The target is the cell division inhibitor SulA from Gammaproteobacteria: MSQVDQAAGLRRWAETQAPPRQAATTGSPSRVLVTLGLPRGAEADVTPVGEALMRWHEQGQRWVGDPATWRIVALSVNSPHFSTLASQQTRWALWVGDDPDGFRRGYAILKRMVQQGGPRRLLLVHPTLPSRAGLLDNLQQAAALFLGVQLLVIAPPKSRRACP

The starting design is a 77-residue minibinder: SLKDYKDYSGILKDKNGKVYLYSKKKKELVEVTKEEAKEVFEKLLEEGFDDFDEENSTKEEIKNKKKYLEENKDLFQ

Folding the sequences together gives this model.
């Protein structure tokens, strides 16, 4: 049941984004992903988020679609524009880095986000963290229990596909 | 409030939604409010214990917790 709940939640999140066919009809990126937690806030390098989307696409996560159609917007949770973007944008992510403070920083960002009426569902984006899987589970559980925030976590593939 | 926050390890929720912290000194779960659990969690997090069970506990404390949870597993599964 919990596996089915996670898969259904991710599919609903992907389906509330305009279908990929709408993205294909525009000359500009049609899917905005507002990303909290990147270093340097609005001036952040968003490349790592794009790399995570590409990895998921290559792993068969069809909801990603063409990674180039995403417009990744870095935002500080302290931005004066936060409330405006929260009223306008439906797709949000939290970046959690692999540094020792990443978990604590991620939780603090979510706490501040909730205080400002932010989204209640976010995609969790991170570098490869094989030694920290339990930590991400703890963050997901704490966000849900204490903050009322659902973090969508992409499960690593169980088996590798040799097919391109 | 739970001022001896380092005595506690992990946050557990049973099938009925009741929230617990494991007390290392008492070697048992203590039912707490969600607000109490949040306070303990955030205090430990501020001190850098983001791996709740392993970095705040000795090997014997981890063993005692594991034994307790096995003996009470029907509450959480």
């Amino acid at each position: 049941m919990s596996q089915v709940d996670q898969a259904a939640g991710l599919r609903r999140w992907a389906e509330t984004q305009a279908p990929p066919r709408q993205a294909a009809t525009t000359g500009s990126p049609s899917r905005v992903l507002v990303t909290l937690g990147l270093p340097r806030g609005a001036e952040a390098d968003v490349t790592p988020v794009g790399e995570a989307l590409m990895r998921w696409h290559e792993q068969g996560q069809r909801w990603v679609g063409d990674p180039a159609t995403w417009r990744i917007v870095a935002l500080s949770v302290n931005s004066p524009h936060f409330s405006t973007l929260a009223s306008q944008q439906t797709r949000w992510a939290l970046w959690v880095g692999d540094d020792p403070d990443g978990f604590r920083r991620g939780y603090a960002i979510l706490k501040r986000m909730v205080q400002q009426g932010g989204p209640r569902r976010l995609l969790l984006v991170h570098p490869t963290l094989p030694s920290r899987a339990g930590l991400l589970d703890n963050l997901q559980q704490a966000a849900a229990l204490f903050l009322g925030v659902q973090l969508l976590v992409i499960a690593p593939p169980k088996s590798r596909r040799a097919c391109p | 409030s739970l001022k001896d926050y380092k005595d506690y390890s992990g946050i557990l929720k049973d099938k009925n939604g009741k929230v617990y912290l494991y007390s290392k000194k008492k070697k048992e779960l203590v039912e707490v409010t969600k607000e109490e659990a949040k306070e303990v969690f955030e205090k430990l997090l501020e001190e850098g214990f983001d791996d709740f069970d392993e970095e705040n506990s000795t090997k014997e404390e981890i063993k005692n917790k594991k034994k307790y949870l096995e003996e009470n597993k029907d509450l959480f599964q």

Every structure and effect described here is a model's prediction, untested by experiment.

What is your best estimate: does E42→Y/L45→E in the binder strengthen, weaken or preserve binding? It weakens it greatly, by this estimate. In the template, meaning the best design so far, both positions lie on helix 1. E42 hydrogen-bonds to target Y107 and forms a salt bridge with K111, while L45 rests against target F103, R104 and Y107. The mutant cannot be placed reliably, plausibly because it gives up both a charge pair and a hydrophobic contact.

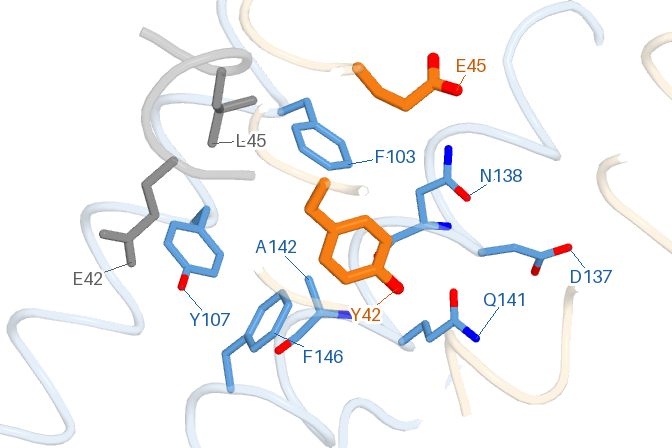
E42→Y/L45→E laid onto the template's pose near target F103 and Y107, with old side chains gray, new ones orange and target residues blue. The close-ups each come from a single predicted structure, whose polar contacts are dashed; the text follows the consensus of the predictions, so the two can differ.

Evaluate the effect of V19→N/E46→A on affinity. Predicted affinity decreases. Binder V19, on strand 2, lies against target L145, and E46, on helix 1, only grazes target R104. No dependable pose emerges. Polar asparagine may suit a leucine neighbor poorly, but the two changes cannot be separated.

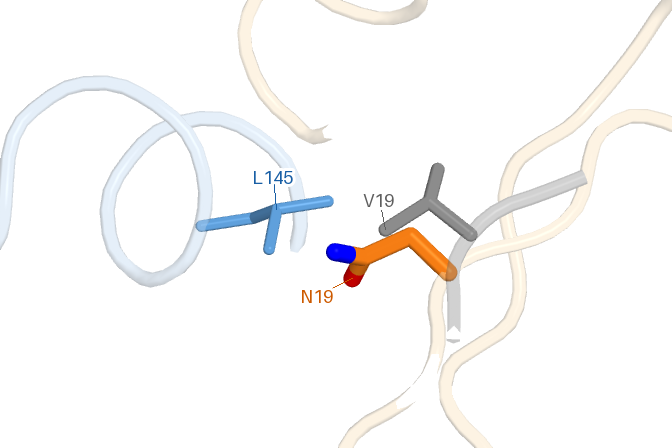
V19→N beside target L145.

Does K13→R/A37→I leave binding unchanged? No, predicted binding falls sharply. Binder K13, on strand 1, just brushes target L145, while A37, on helix 1, sits against target F146. The mutant's placement is uncertain. Since arginine keeps the charge, crowding by the larger, branched isoleucine is the likelier cause.

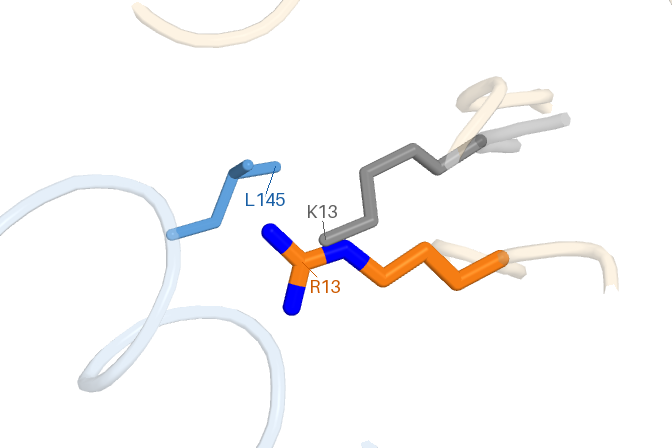
K13→R beside target L145.

Up, down or flat: binding after V19→Y/L45→W? Down, in the model. Aromatic rings replace the compact side chains that meet target L145 and the F103, R104 and Y107 patch. The model finds no convincing arrangement, so poor fit of the extra bulk is only an inference.

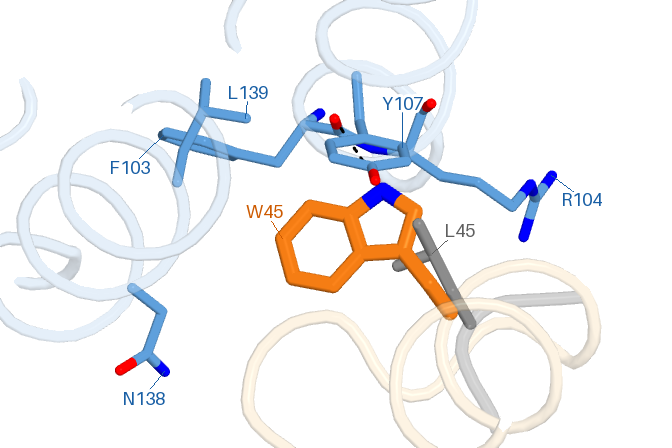
L45→W near target F103, R104 and Y107.

Does the E42→D/L45→I mutant outperform the template at binding? No, it is predicted to underperform, and its pose is unresolved. Both changes conserve chemistry but alter shape. Shorter aspartate may not reach target Y107 and K111, and isoleucine, branching nearer the backbone, may fit less well against target F103.

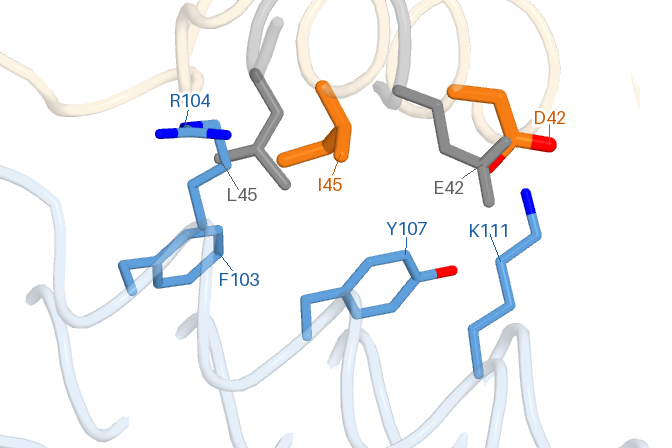
E42→D/L45→I with target F103, R104, Y107 and K111.

By your estimate, does V19→Y alone strengthen, weaken or preserve binding? It weakens it, by this estimate. Tyrosine still touches target L145, as valine does, but K34 on binder helix 1 loses its own contact with that leucine. The larger ring may be getting in its way.

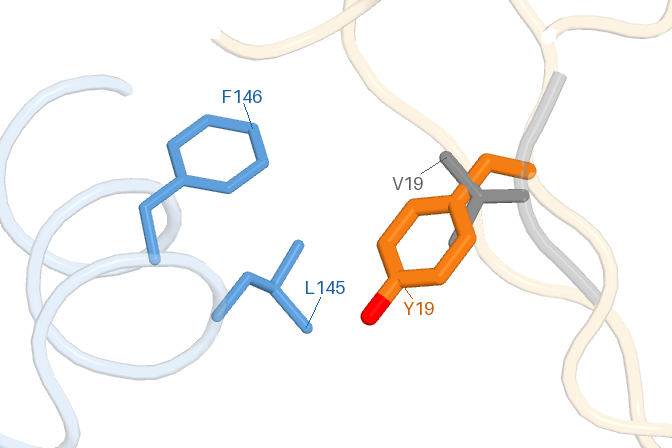
V19→Y near target L145 and F146.

Evaluate how I11→M/A37→W affects affinity. Computed affinity decreases steeply. Binder I11, on strand 1, and A37 both lie against target F146, and the mutant has no trustworthy pose. Tryptophan may fill the space that the target's ring needs, though methionine could share the blame.

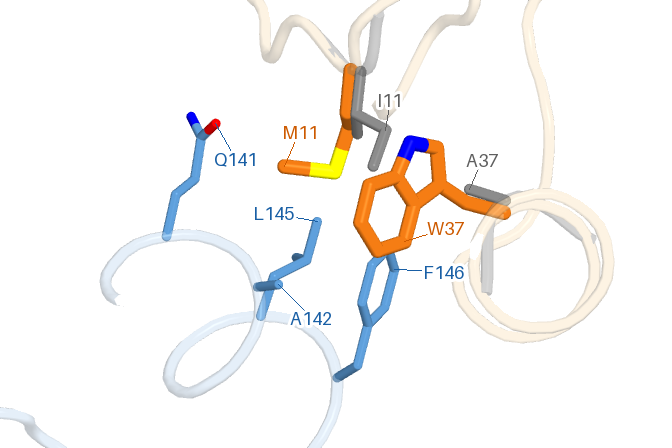
I11→M/A37→W laid onto the template's pose near target A142, L145 and F146.

Is binding unchanged by D51→I/S57→M? No, predicted binding rises greatly, and this mutant becomes the template. Both are binder loop positions. D51 only skims target L135, and S57, I51 and M57 make no persistent contact with the target. Neighboring D50, however, gains a hydrogen bond to target N138. The more hydrophobic side chains may settle the loop into a useful shape, but neither can be credited alone.

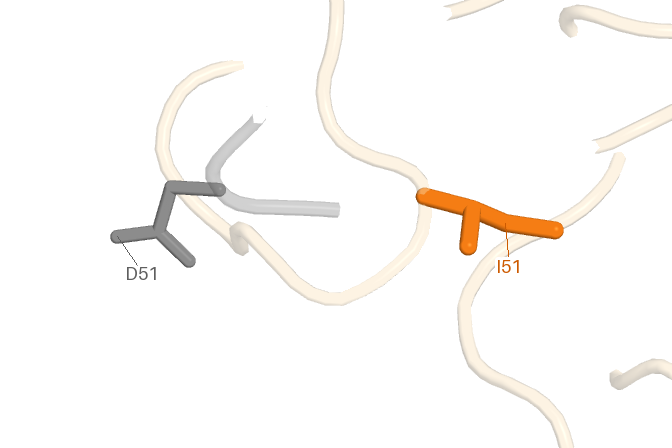
D51→I, with the old binder laid onto the new pose and no target residue close enough to draw.

Is binding up, down or flat after E42→Y/L45→K? Far down, by prediction. The binder adopts a different pose, in which neither new residue keeps hold of the target. Tyrosine cannot replace the salt bridge to target K111, and lysine brings a positive charge to a site beside target R104, so both could disfavor the earlier arrangement.

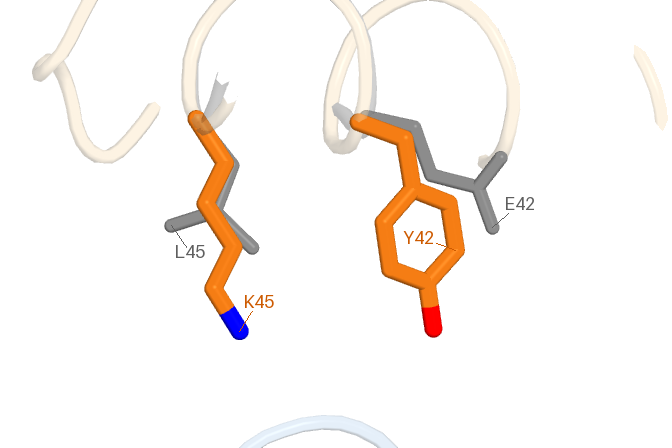
E42→Y/L45→K, with the old binder laid onto the new pose and no target residue close enough to draw.

Does E42→D/L45→E bind better than the template? No, it is predicted to do far worse, with no reliable pose. Two acids might seem to complement target K111 and R104. But aspartate has less reach than glutamate, and a charge at position 45 is probably a poor substitute for leucine against the rings of target F103 and Y107.

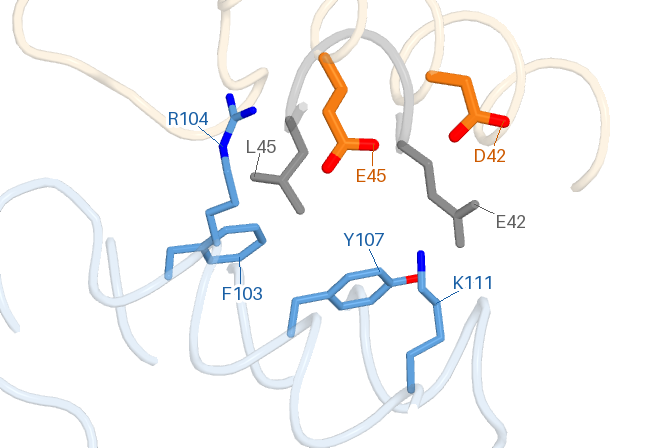
E42→D/L45→E with target F103, R104, Y107 and K111.

Would you estimate that K34→Y strengthens, weakens or preserves binding? It weakens it, by this estimate. Binder K34 lies against target L145 and F146, presumably through the hydrocarbon part of its side chain. Tyrosine touches the same residues, so the contacts do not explain the loss.

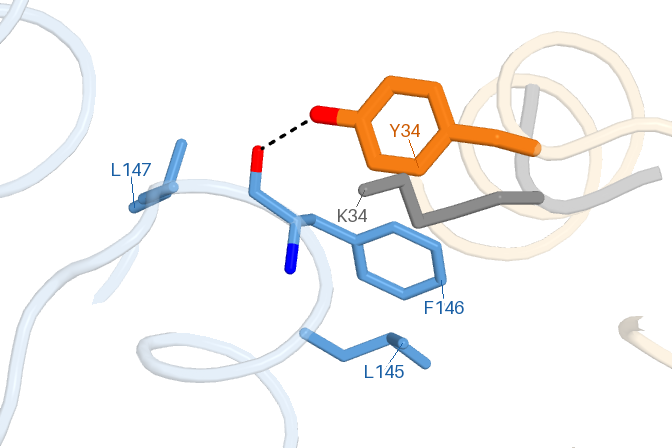
K34→Y near target L145, F146 and L147.

Evaluate the effect of G10→F on affinity. Predicted affinity increases, and the change joins the template. Neither glycine nor phenylalanine at this strand 1 position holds a contact with the target. Instead, F52 in the binder's loop gains a contact with target F146, while binder I11 loses one. The new ring may act indirectly, by rearranging the binder's own packing.

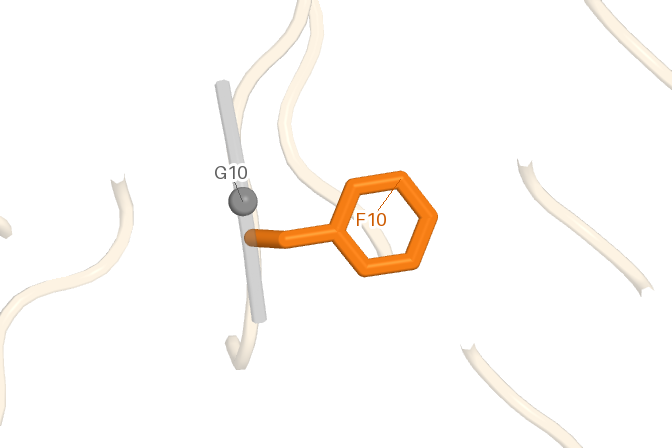
G10→F, with no target residue close enough to draw.

Does E42→A leave binding as it is? No, computed binding drops heavily. Glutamate lies against target Y107 and K111, hydrogen-bonding to the first and pairing with the charge of the second. Alanine retains none of this. As a lone change, it isolates the importance of E42 and suggests that losing this side chain also hurts the earlier double mutants.

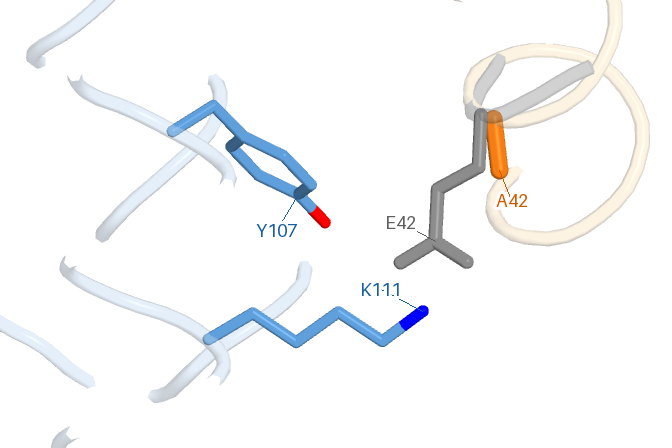
E42→A with target Y107 and K111.

Up, down or flat: binding after F41→H/L45→E? Well down, in the model. On binder helix 1, F41 spans target F103, Y107, A142 and F146, whereas histidine reaches only Y107 and F146. E45 keeps target R104 and Y107 but also lets go of F103. Binder I11 regains F146, and D50 loses its hydrogen bond to target N138. Putting two polar side chains on a largely hydrophobic surface is the probable cost.

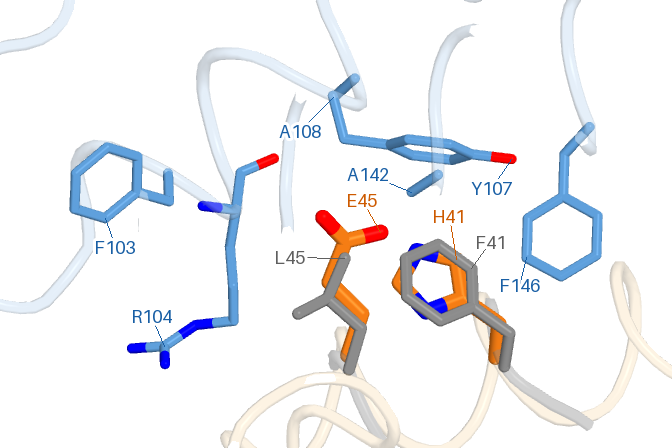
F41→H/L45→E near target F103, R104, Y107, A142 and F146.

Does the K34→S/F41→Y mutant outperform the template? No, they are predicted to perform alike, and the template stays. Serine only grazes target L145 and F146. Tyrosine keeps target Y107, A142 and F146 but not F103, and the hydrogen bond from binder D50 to target N138 disappears. These lost contacts seem dispensable here, unless the two changes offset each other.

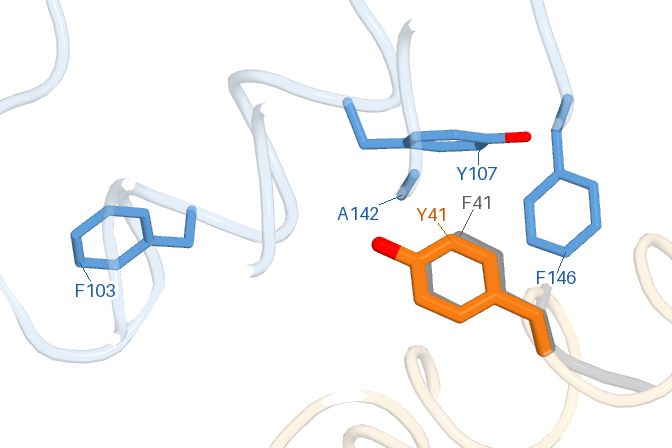
F41→Y with target F103, Y107, A142 and F146.

What is your estimate for E42→Y/F52→W: stronger, weaker or preserved binding? Much weaker, by this estimate, and no pose is dependable. In the template, binder F52 nestles against target N138, Q141, A142, L145 and F146. Tryptophan may be too large there, but losing E42 could account for the result by itself.

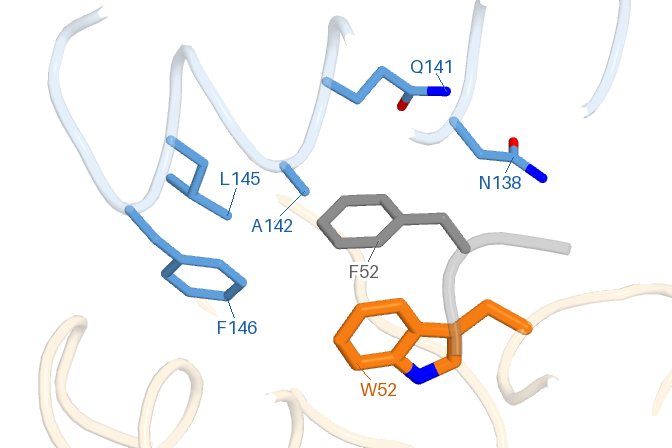
E42→Y/F52→W laid onto the template's pose, showing position 52 near target N138, Q141, A142, L145 and F146.

Evaluate what K38→L/D50→N does to affinity. Modelled affinity increases, and both changes enter the template. On helix 1, leucine keeps lysine's contact with target F146 and offers the ring an uncharged, hydrophobic partner. N50 stays against target F103 but lacks aspartate's hydrogen bond to N138, and binder F41 loses target A142. Removing charges beside aromatic rings may outweigh those losses, though either change could be responsible.

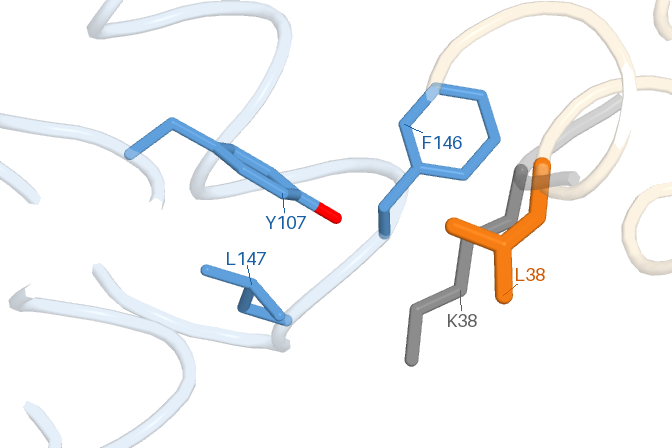
K38→L near target Y107, F146 and L147.

Does L38→V/F41→M leave binding unchanged? No, predicted binding goes down sharply. Valine still meets target F146, and methionine keeps target Y107 and F146 but loses F103. Elsewhere, binder K13 and F52 pick up target L145, while K34 loses it and binder L45 loses target Y107. Since the tyrosine mutant at position 41 tolerates losing F103, the likelier problem is poorer packing along helix 1, from the missing ring, the shorter valine or both.

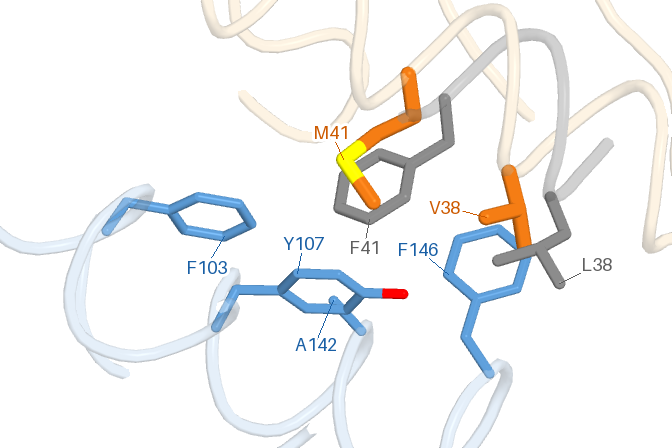
L38→V/F41→M near target F103, Y107, A142 and F146.

The best design carries G10→F/K38→L/D50→N/D51→I/S57→M. It has a confidently modelled interface and is predicted to bind far better than the start.

Its sequence is: SLKDYKDYSFILKDKNGKVYLYSKKKKELVEVTKEEALEVFEKLLEEGFNIFDEENMTKEEIKNKKKYLEENKDLFQ

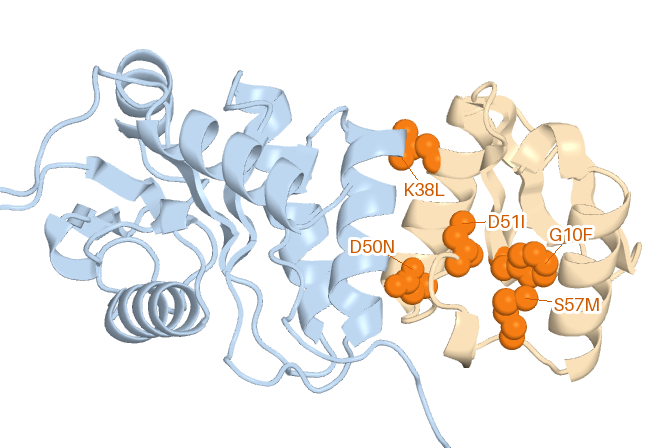
The whole final complex, with the target pale blue, the binder pale orange and the side chains that differ from the start as orange spheres.

The predictions favor a binder that covers the helical SulA surface around F103, Y107 and F146 with well-fitted hydrophobic groups and adds a polar anchor. That anchor is binder E42, whose length and charge suit target Y107 and K111. Beside it, the predictions favor leucine at 45 and a phenylalanine or perhaps tyrosine ring at 41. Target F146 is best surrounded by binder I11, a small A37, L38 and F52, with K34 also reaching target L145. Hydrophobic residues at binder positions 10, 51 and 57 appear to help indirectly, the last two judged only together, and neutral N50 is favored in combination with L38.

The predictions argue against replacing E42 and against tyrosine at binder position 19 or 34. With less certainty, because these changes come paired with others, they also disfavor a charge at 45, bulk at 37 and histidine or methionine at 41.